The starting design is a 116-residue nanobody that sits against a helix and a neighbouring strand of its target, a bacterial DUF4442 domain-containing protein.

Target sequence: MKTTQTITLSDAQKKFLSQLANPSRFKLFLLSQVPMAFLAGVGLKELNGEQARISVPYRWLNKNPFRSMYFAVMSMAAEISTGTLALLAAHGHRPKVAGIVTGMEASFTKKATKLTTFVCQDGELLREAVEKCMQTQEPVKVRAKTIGTMKDGTEVATFYFEWSFKQKEKR

Starting design: QVQLVESGGGLVQPRGSLRLSCAASGFDIYDARMSWYRQAPGKEREMVSTIYVQIDRINYSDSVKGRFTISRDNAKNTVYLHMNSLKPEDTAVYYCNARFGGRDPWGQGTQVTVSS

Modelled complex:
Amino acid sequence: MKTTQTITLSDAQKKFLSQLANPSRFKLFLLSQVPMAFLAGVGLKELNGEQARISVPYRWLNKNPFRSMYFAVMSMAAEISTGTLALLAAHGHRPKVAGIVTGMEASFTKKATKLTTFVCQDGELLREAVEKCMQTQEPVKVRAKTIGTMKDGTEVATFYFEWSFKQKEKR
Amino acid sequence: QVQLVESGGGLVQPRGSLRLSCAASGFDIYDARMSWYRQAPGKEREMVSTIYVQIDRINYSDSVKGRFTISRDNAKNTVYLHMNSLKPEDTAVYYCNARFGGRDPWGQGTQVTVSS
Repeated sequence: MKTTQTITLSDAQKKFLSQLANPSRFKLFLLSQVPMAFLAGVGLKELNGEQARISVPYRWLNKNPFRSMYFAVMSMAAEISTGTLALLAAHGHRPKVAGIVTGMEASFTKKATKLTTFVCQDGELLREAVEKCMQTQEPVKVRAKTIGTMKDGTEVATFYFEWSFKQKEKR
Repeated sequence: QVQLVESGGGLVQPRGSLRLSCAASGFDIYDARMSWYRQAPGKEREMVSTIYVQIDRINYSDSVKGRFTISRDNAKNTVYLHMNSLKPEDTAVYYCNARFGGRDPWGQGTQVTVSS
């Protein structure tokens, strides 16, 4: 079975993806746009039209008092895994589309004591939400799921981020 | 224990109707792209219809557009395929598929046979 790959990205989106999917450029993007994430050592493992894999290291800056990763630092990496795909989905439209996080839920199942990678696989869902927003000219809310795992496969957290997409008014 | 169970298949005359059901367990269909696929003898499995439940965004293949309708009942965690104006070409095993959180489960399929 070949999974239908619905990466129907526009030329503008493909260009944006190629620039952002580079680990060095991703770090520069974080430094300029999300400096706290840069300081935390958030990194790109993989980005394509379907998924984003975003890592965050266990280190002194990121720890809590219980010898594990601070949940706010995990939340930041988790949000970026959904937010990178949301930015891609919203990129290059006329009129422009804006997206914001309007809610989140999280559950923590095990201590994160090593490098943790958050994987969001809702790229298609986010693009379809933007397409519906463009088609209906009404705001569209959608929640994206991201799961954090350590290298050994241990699942440590699950997050849902609610994204709201809205067409910007013309000027 | 993620599971998809299809039902409602059978033998039907041309221009007849059937409703297929896909009962999901182990996950909330609200979070998934739910799909119907079909595979006729000697052919590749093909997409029939998809629904992104959260945003009510539906797609149909050209071969079924206007004749088939996908719907859902979130309370029953179930997706339906309403098939009308059936043709012998619609004869196939129909499969329910879900995509959520990196998972891509399939049901075992239900046979639909449209006699000539």

All structures and binding effects here are model predictions, and experiments might show otherwise. Numbering is sequential along each chain, not by an antibody scheme.

Binder residues R33, R57 and R99 form salt bridges with an acidic patch made of target E50, E124 and E128. In CDR2, Y52 and I55 rest on the helix, while Y30 and D31 of CDR1 meet target R143 on the strand.

## Design 1: R57->Y

Binder R57 pairs with target E128 and hydrogen-bonds to Q135. Compared with the start, R57->Y produces looser predicted binding. The tyrosine lies along target E128, E131 and K132 and keeps the Q135 bond, so the lost salt bridge is the likely cost. The start remains the working design.

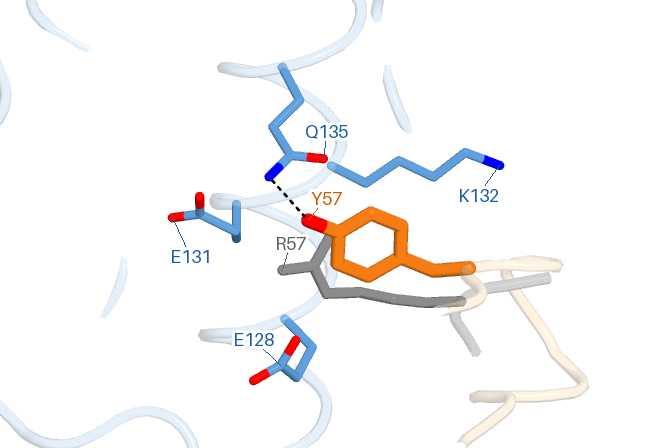
R57->Y beside target E128, E131, K132 and Q135, with the old side chain gray, the new one orange and target residues blue. In every panel, a dashed line is a polar contact in that particular model; the discussion ignores those that don't recur across predictions.

## Design 2: R57->L and G102->P

Leucine replaces the same arginine, and proline replaces a CDR3 glycine that grazes target Q121. It seems from the prediction that this variant binds far less strongly than the working design. No reliable pose emerges. Lost charge or a stiffened loop could each be responsible.

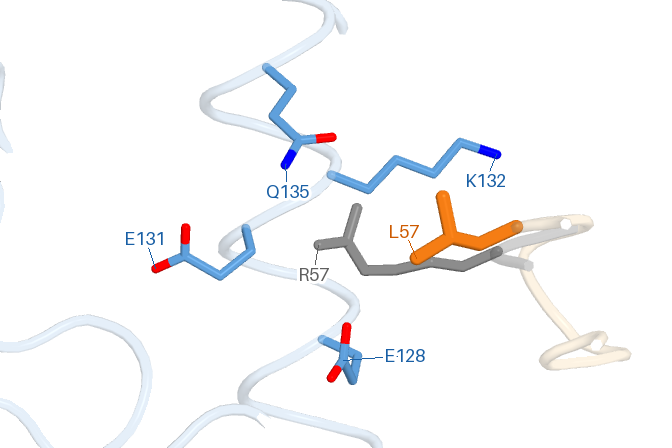
R57->L beside target E128, E131, K132 and Q135.

## Design 3: N97->V

N97, in CDR3, has no lasting contact with the target. When it comes to N97->V, predicted binding gets better, and this becomes the working design. The valine settles against target T3, which binder R33 and Y37 now also reach, while binder R45 meets target M1. A small nonpolar side chain probably helps seat the target's N-terminal segment.

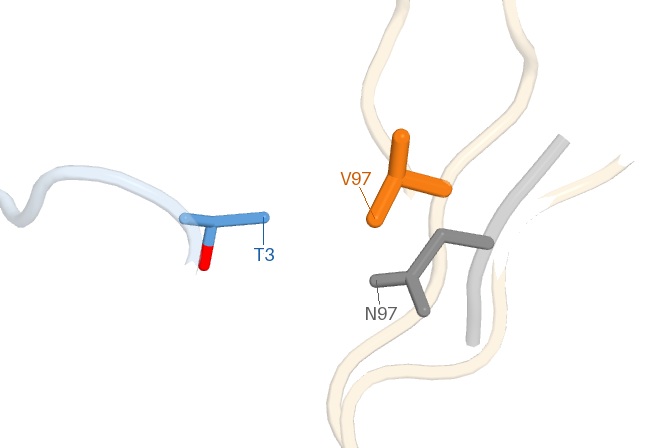
N97->V beside target T3.

## Design 4: Y30->Q and Y52->K

Binder Y30 leans on target R143, while binder Y52 hydrogen-bonds to target E124 and covers L125 and E128. Following Y30->Q and Y52->K, the nanobody is expected to bind much less tightly. Its placement becomes uncertain, perhaps for want of aromatic packing, though neither change can be singled out.

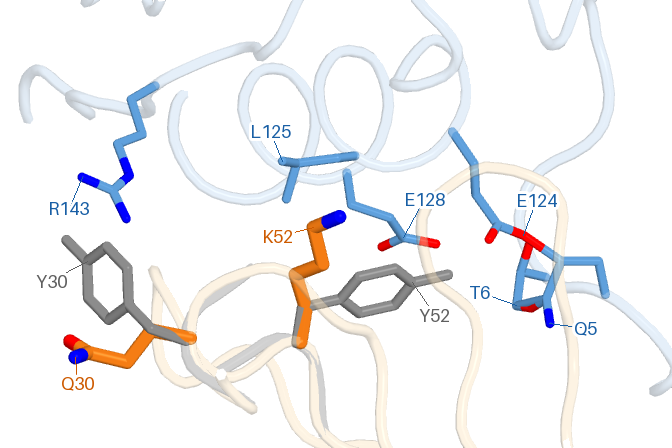
Y52->K and Y30->Q, overlaid on the earlier pose, near target E124, L125, E128 and R143.

## Design 5: R57->F

Binder R57 now touches target E131 as well as bonding to E128 and Q135. For the binder carrying R57->F, predicted association is strongly disfavored relative to the working design. The ring spreads over the helix but makes neither polar bond, which probably explains the loss. Binder R45 and D104 also release target M1 and T3, respectively.

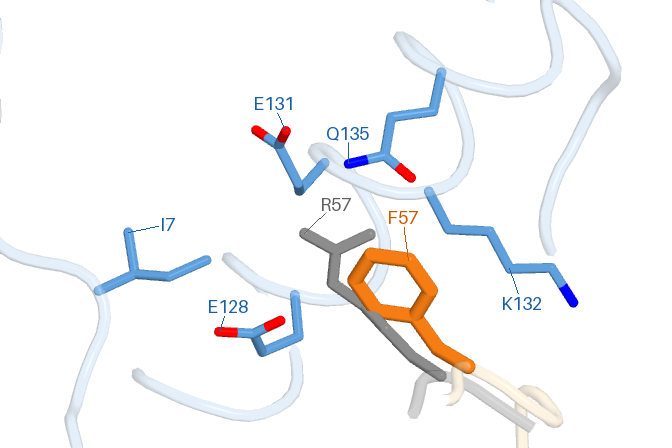
R57->F among target I7, E128, E131, K132 and Q135.

## Design 6: R57->L and D104->N

Binder R57, the partner of target E128, changes together with binder D104, which hydrogen-bonds to target T3. The variant is dropped, with far worse predicted binding. The leucine touches only E128, the asparagine finds no stable partner, and binder R33 loses its bond to T3. Polar losses at both sites may contribute.

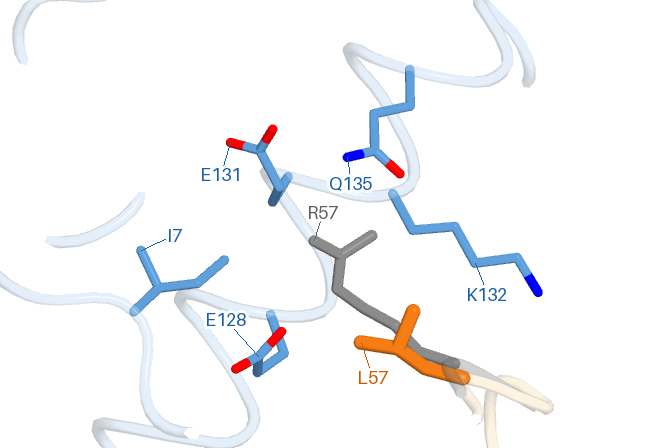
R57->L among target I7, E128, E131, K132 and Q135.

## Design 7: R33->N and D104->S

Binder R33 and D104 both hydrogen-bond to target T3, and the arginine also pairs with target E124. Compared with the working design, R33->N with D104->S produces looser modelled binding. The pose shifts, leaving the asparagine just brushing target L125 and the serine unengaged. Either set of missing bonds could be the cause.

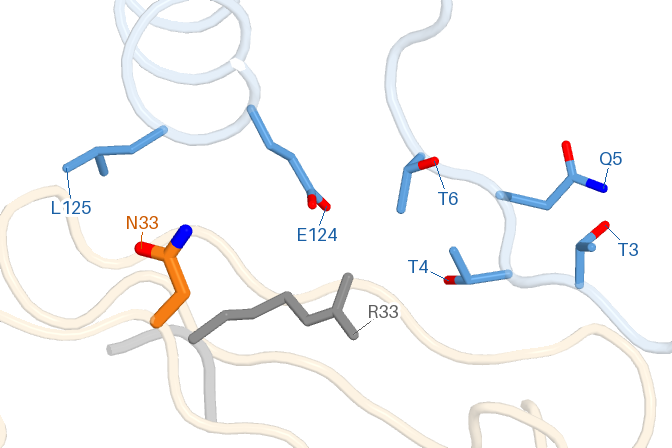
R33->N near target T3 to T6, E124 and L125.

## Design 8: R33->G

This change alone removes the binder side chain linking target T3 and E124. The R33->G variant appears, as modelled, to bind much less strongly than the working design. No dependable pose is found. The positive charge probably matters, although glycine may also loosen CDR1.

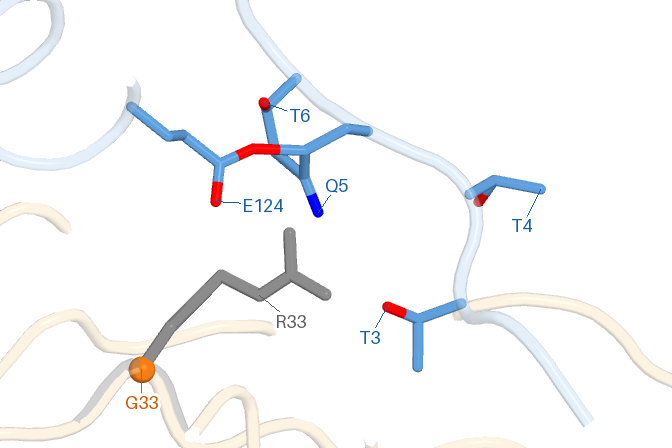
R33->G, overlaid on the earlier pose, near target T3 to T6 and E124.

## Design 9: R33->K and Y52->R

Binder R33 and Y52 both engage target E124, the former also reaching target T3 and the latter L125 and E128. With R33->K and Y52->R, predicted binding improves, and both join V97 in the working design. Each new side chain forms salt bridges with both glutamates, and the arginine still covers L125. Better charge matching is the likely reason, though the credit cannot be divided. Meanwhile, binder R57 gives up its bond to target Q135.

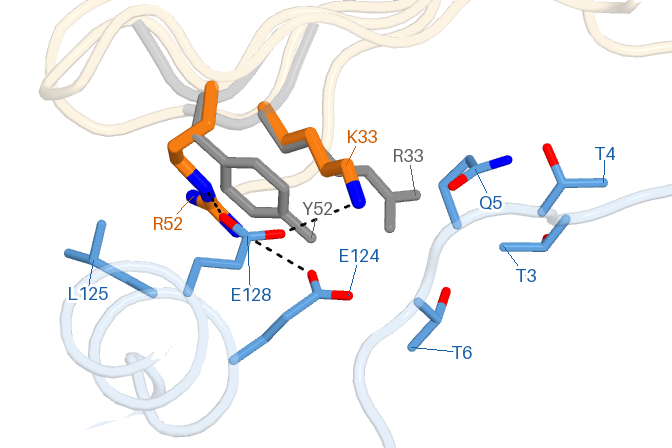
Y52->R and R33->K near target T3 to T6, E124, L125 and E128.

## Design 10: I55->H

Binder I55 lies against target E128 and K132, and its backbone hydrogen-bonds to the latter. Following I55->H, the nanobody is predicted to bind far less tightly. Histidine keeps the same contacts, so they do not explain the result. A polar ring may suit this spot less well than a branched hydrocarbon.

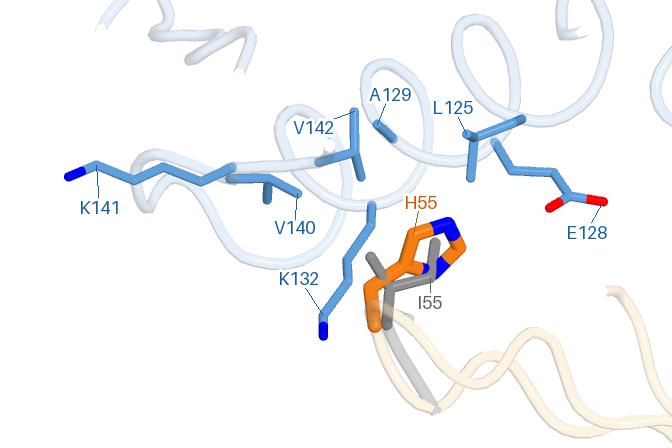
I55->H among target L125, E128, A129, K132 and V142.

## Design 11: R99->L

R99, in CDR3, forms salt bridges with target E50 and E124. For the binder carrying R99->L, computed association is on par with the working design, which keeps its arginine. Leucine makes no persistent contact, suggesting that these bridges add little, perhaps because binder K33 and R52 already pair with E124.

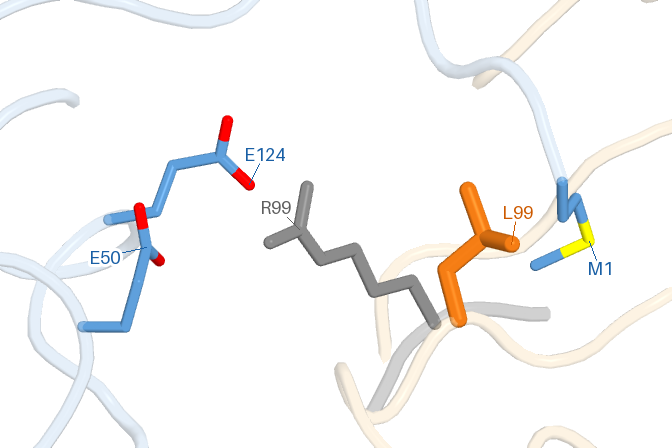
R99->L near target M1, E50 and E124.

## Design 12: R52->G

Binder R52 bridges target E124 and E128 and rests on L125. The R52->G variant is discarded, as it is predicted to bind much worse. It cannot be placed with confidence, plausibly because glycine removes both charge and packing from the centre of the interface.

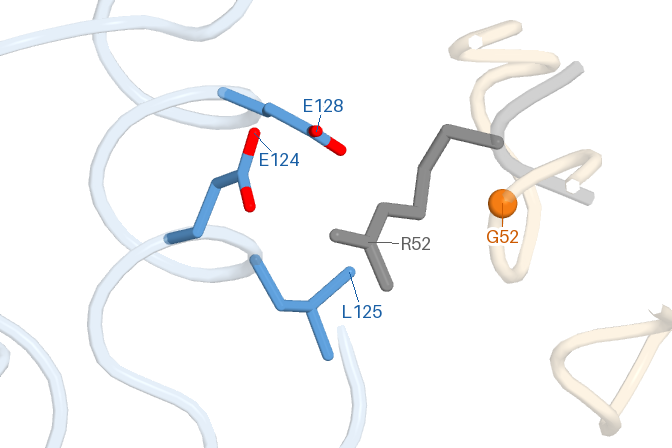
R52->G beside target E124, L125 and E128.

## Design 13: K33->T

Binder K33 pairs with the same target glutamates. Set against the working design, K33->T produces looser predicted binding. Threonine holds no steady contact, presumably being too short, and it lacks the charge that arginine or lysine brings here.

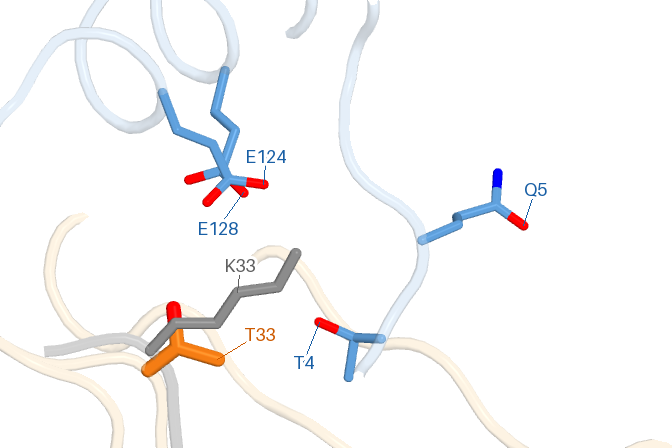
K33->T near target T4, Q5, E124 and E128.

## Design 14: D31->P

Binder D31 forms a salt bridge with target R143. In the prediction, the D31->P variant seems to bind less strongly than the working design. Proline does not engage the target, and binder Y30 also leaves R143, although binder Q54 now leans on it. The cost may come from the missing bridge or from proline constraining CDR1.

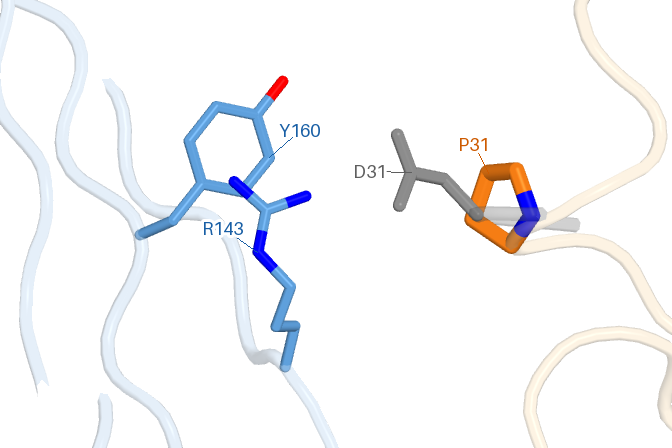
D31->P near target R143 and Y160.

## Design 15: R57->F

In the working design, binder R57 now simply lies against target I7 and E128. When it comes to R57->F in this setting, predicted binding gets better, and the change is kept. The ring covers target I7, E128, E131 and K132. Binder Y37 gains contacts with target T4 and Q5, while binder Y30 and D31 let go of target R143.

The same change was very costly in design 5. The likely difference is that binder K33 and R52 now pair with target E128, leaving the arginine no polar bonds to lose.

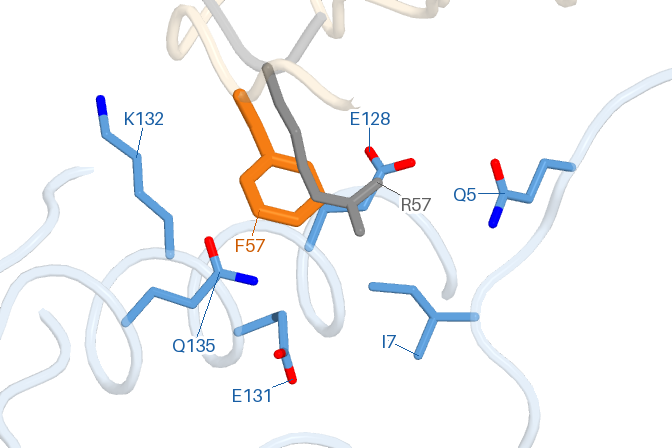
R57->F among target Q5, I7, E128, E131, K132 and Q135.

## The final design and the target's preferences

Design 15 is the best overall, carrying R33->K, Y52->R, R57->F and N97->V. It is predicted to bind far better than the start, with a confidently modelled interface.

Final sequence: QVQLVESGGGLVQPRGSLRLSCAASGFDIYDAKMSWYRQAPGKEREMVSTIRVQIDFINYSDSVKGRFTISRDNAKNTVYLHMNSLKPEDTAVYYCVARFGGRDPWGQGTQVTVSS

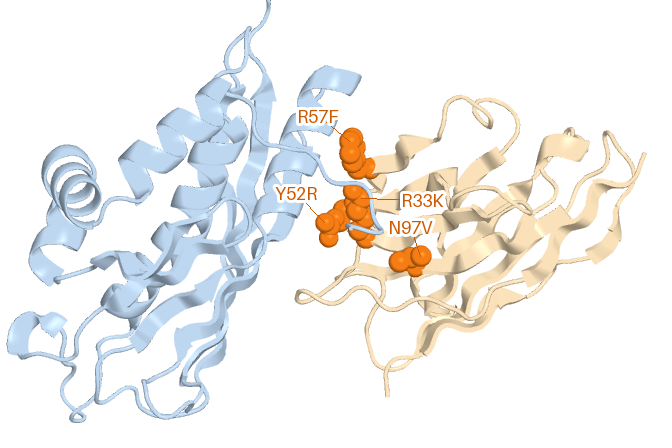
The final complex, with the target pale blue, the binder pale orange and side chains that differ from the start as orange spheres.

The predictions favor long, positive side chains at binder positions 33 and 52, facing target E124 and E128. Beside them, isoleucine is preferred to histidine at 55, where it meets target A129 and V142. Position 57 favors arginine while it supplies the bridge to E128, and phenylalanine once other residues do. Valine is favored at 97, joining binder Y37, D104 and W106 in holding the target's N-terminal segment, while position 99 tolerates leucine.

The predictions disfavor short, neutral residues at 33, glycine at 52 and proline at 31. Replacing binder D104 also looks unfavorable, though it was only tried alongside other changes. More generally, they favor satisfying the target's acidic helix before trading nearby charge for packing.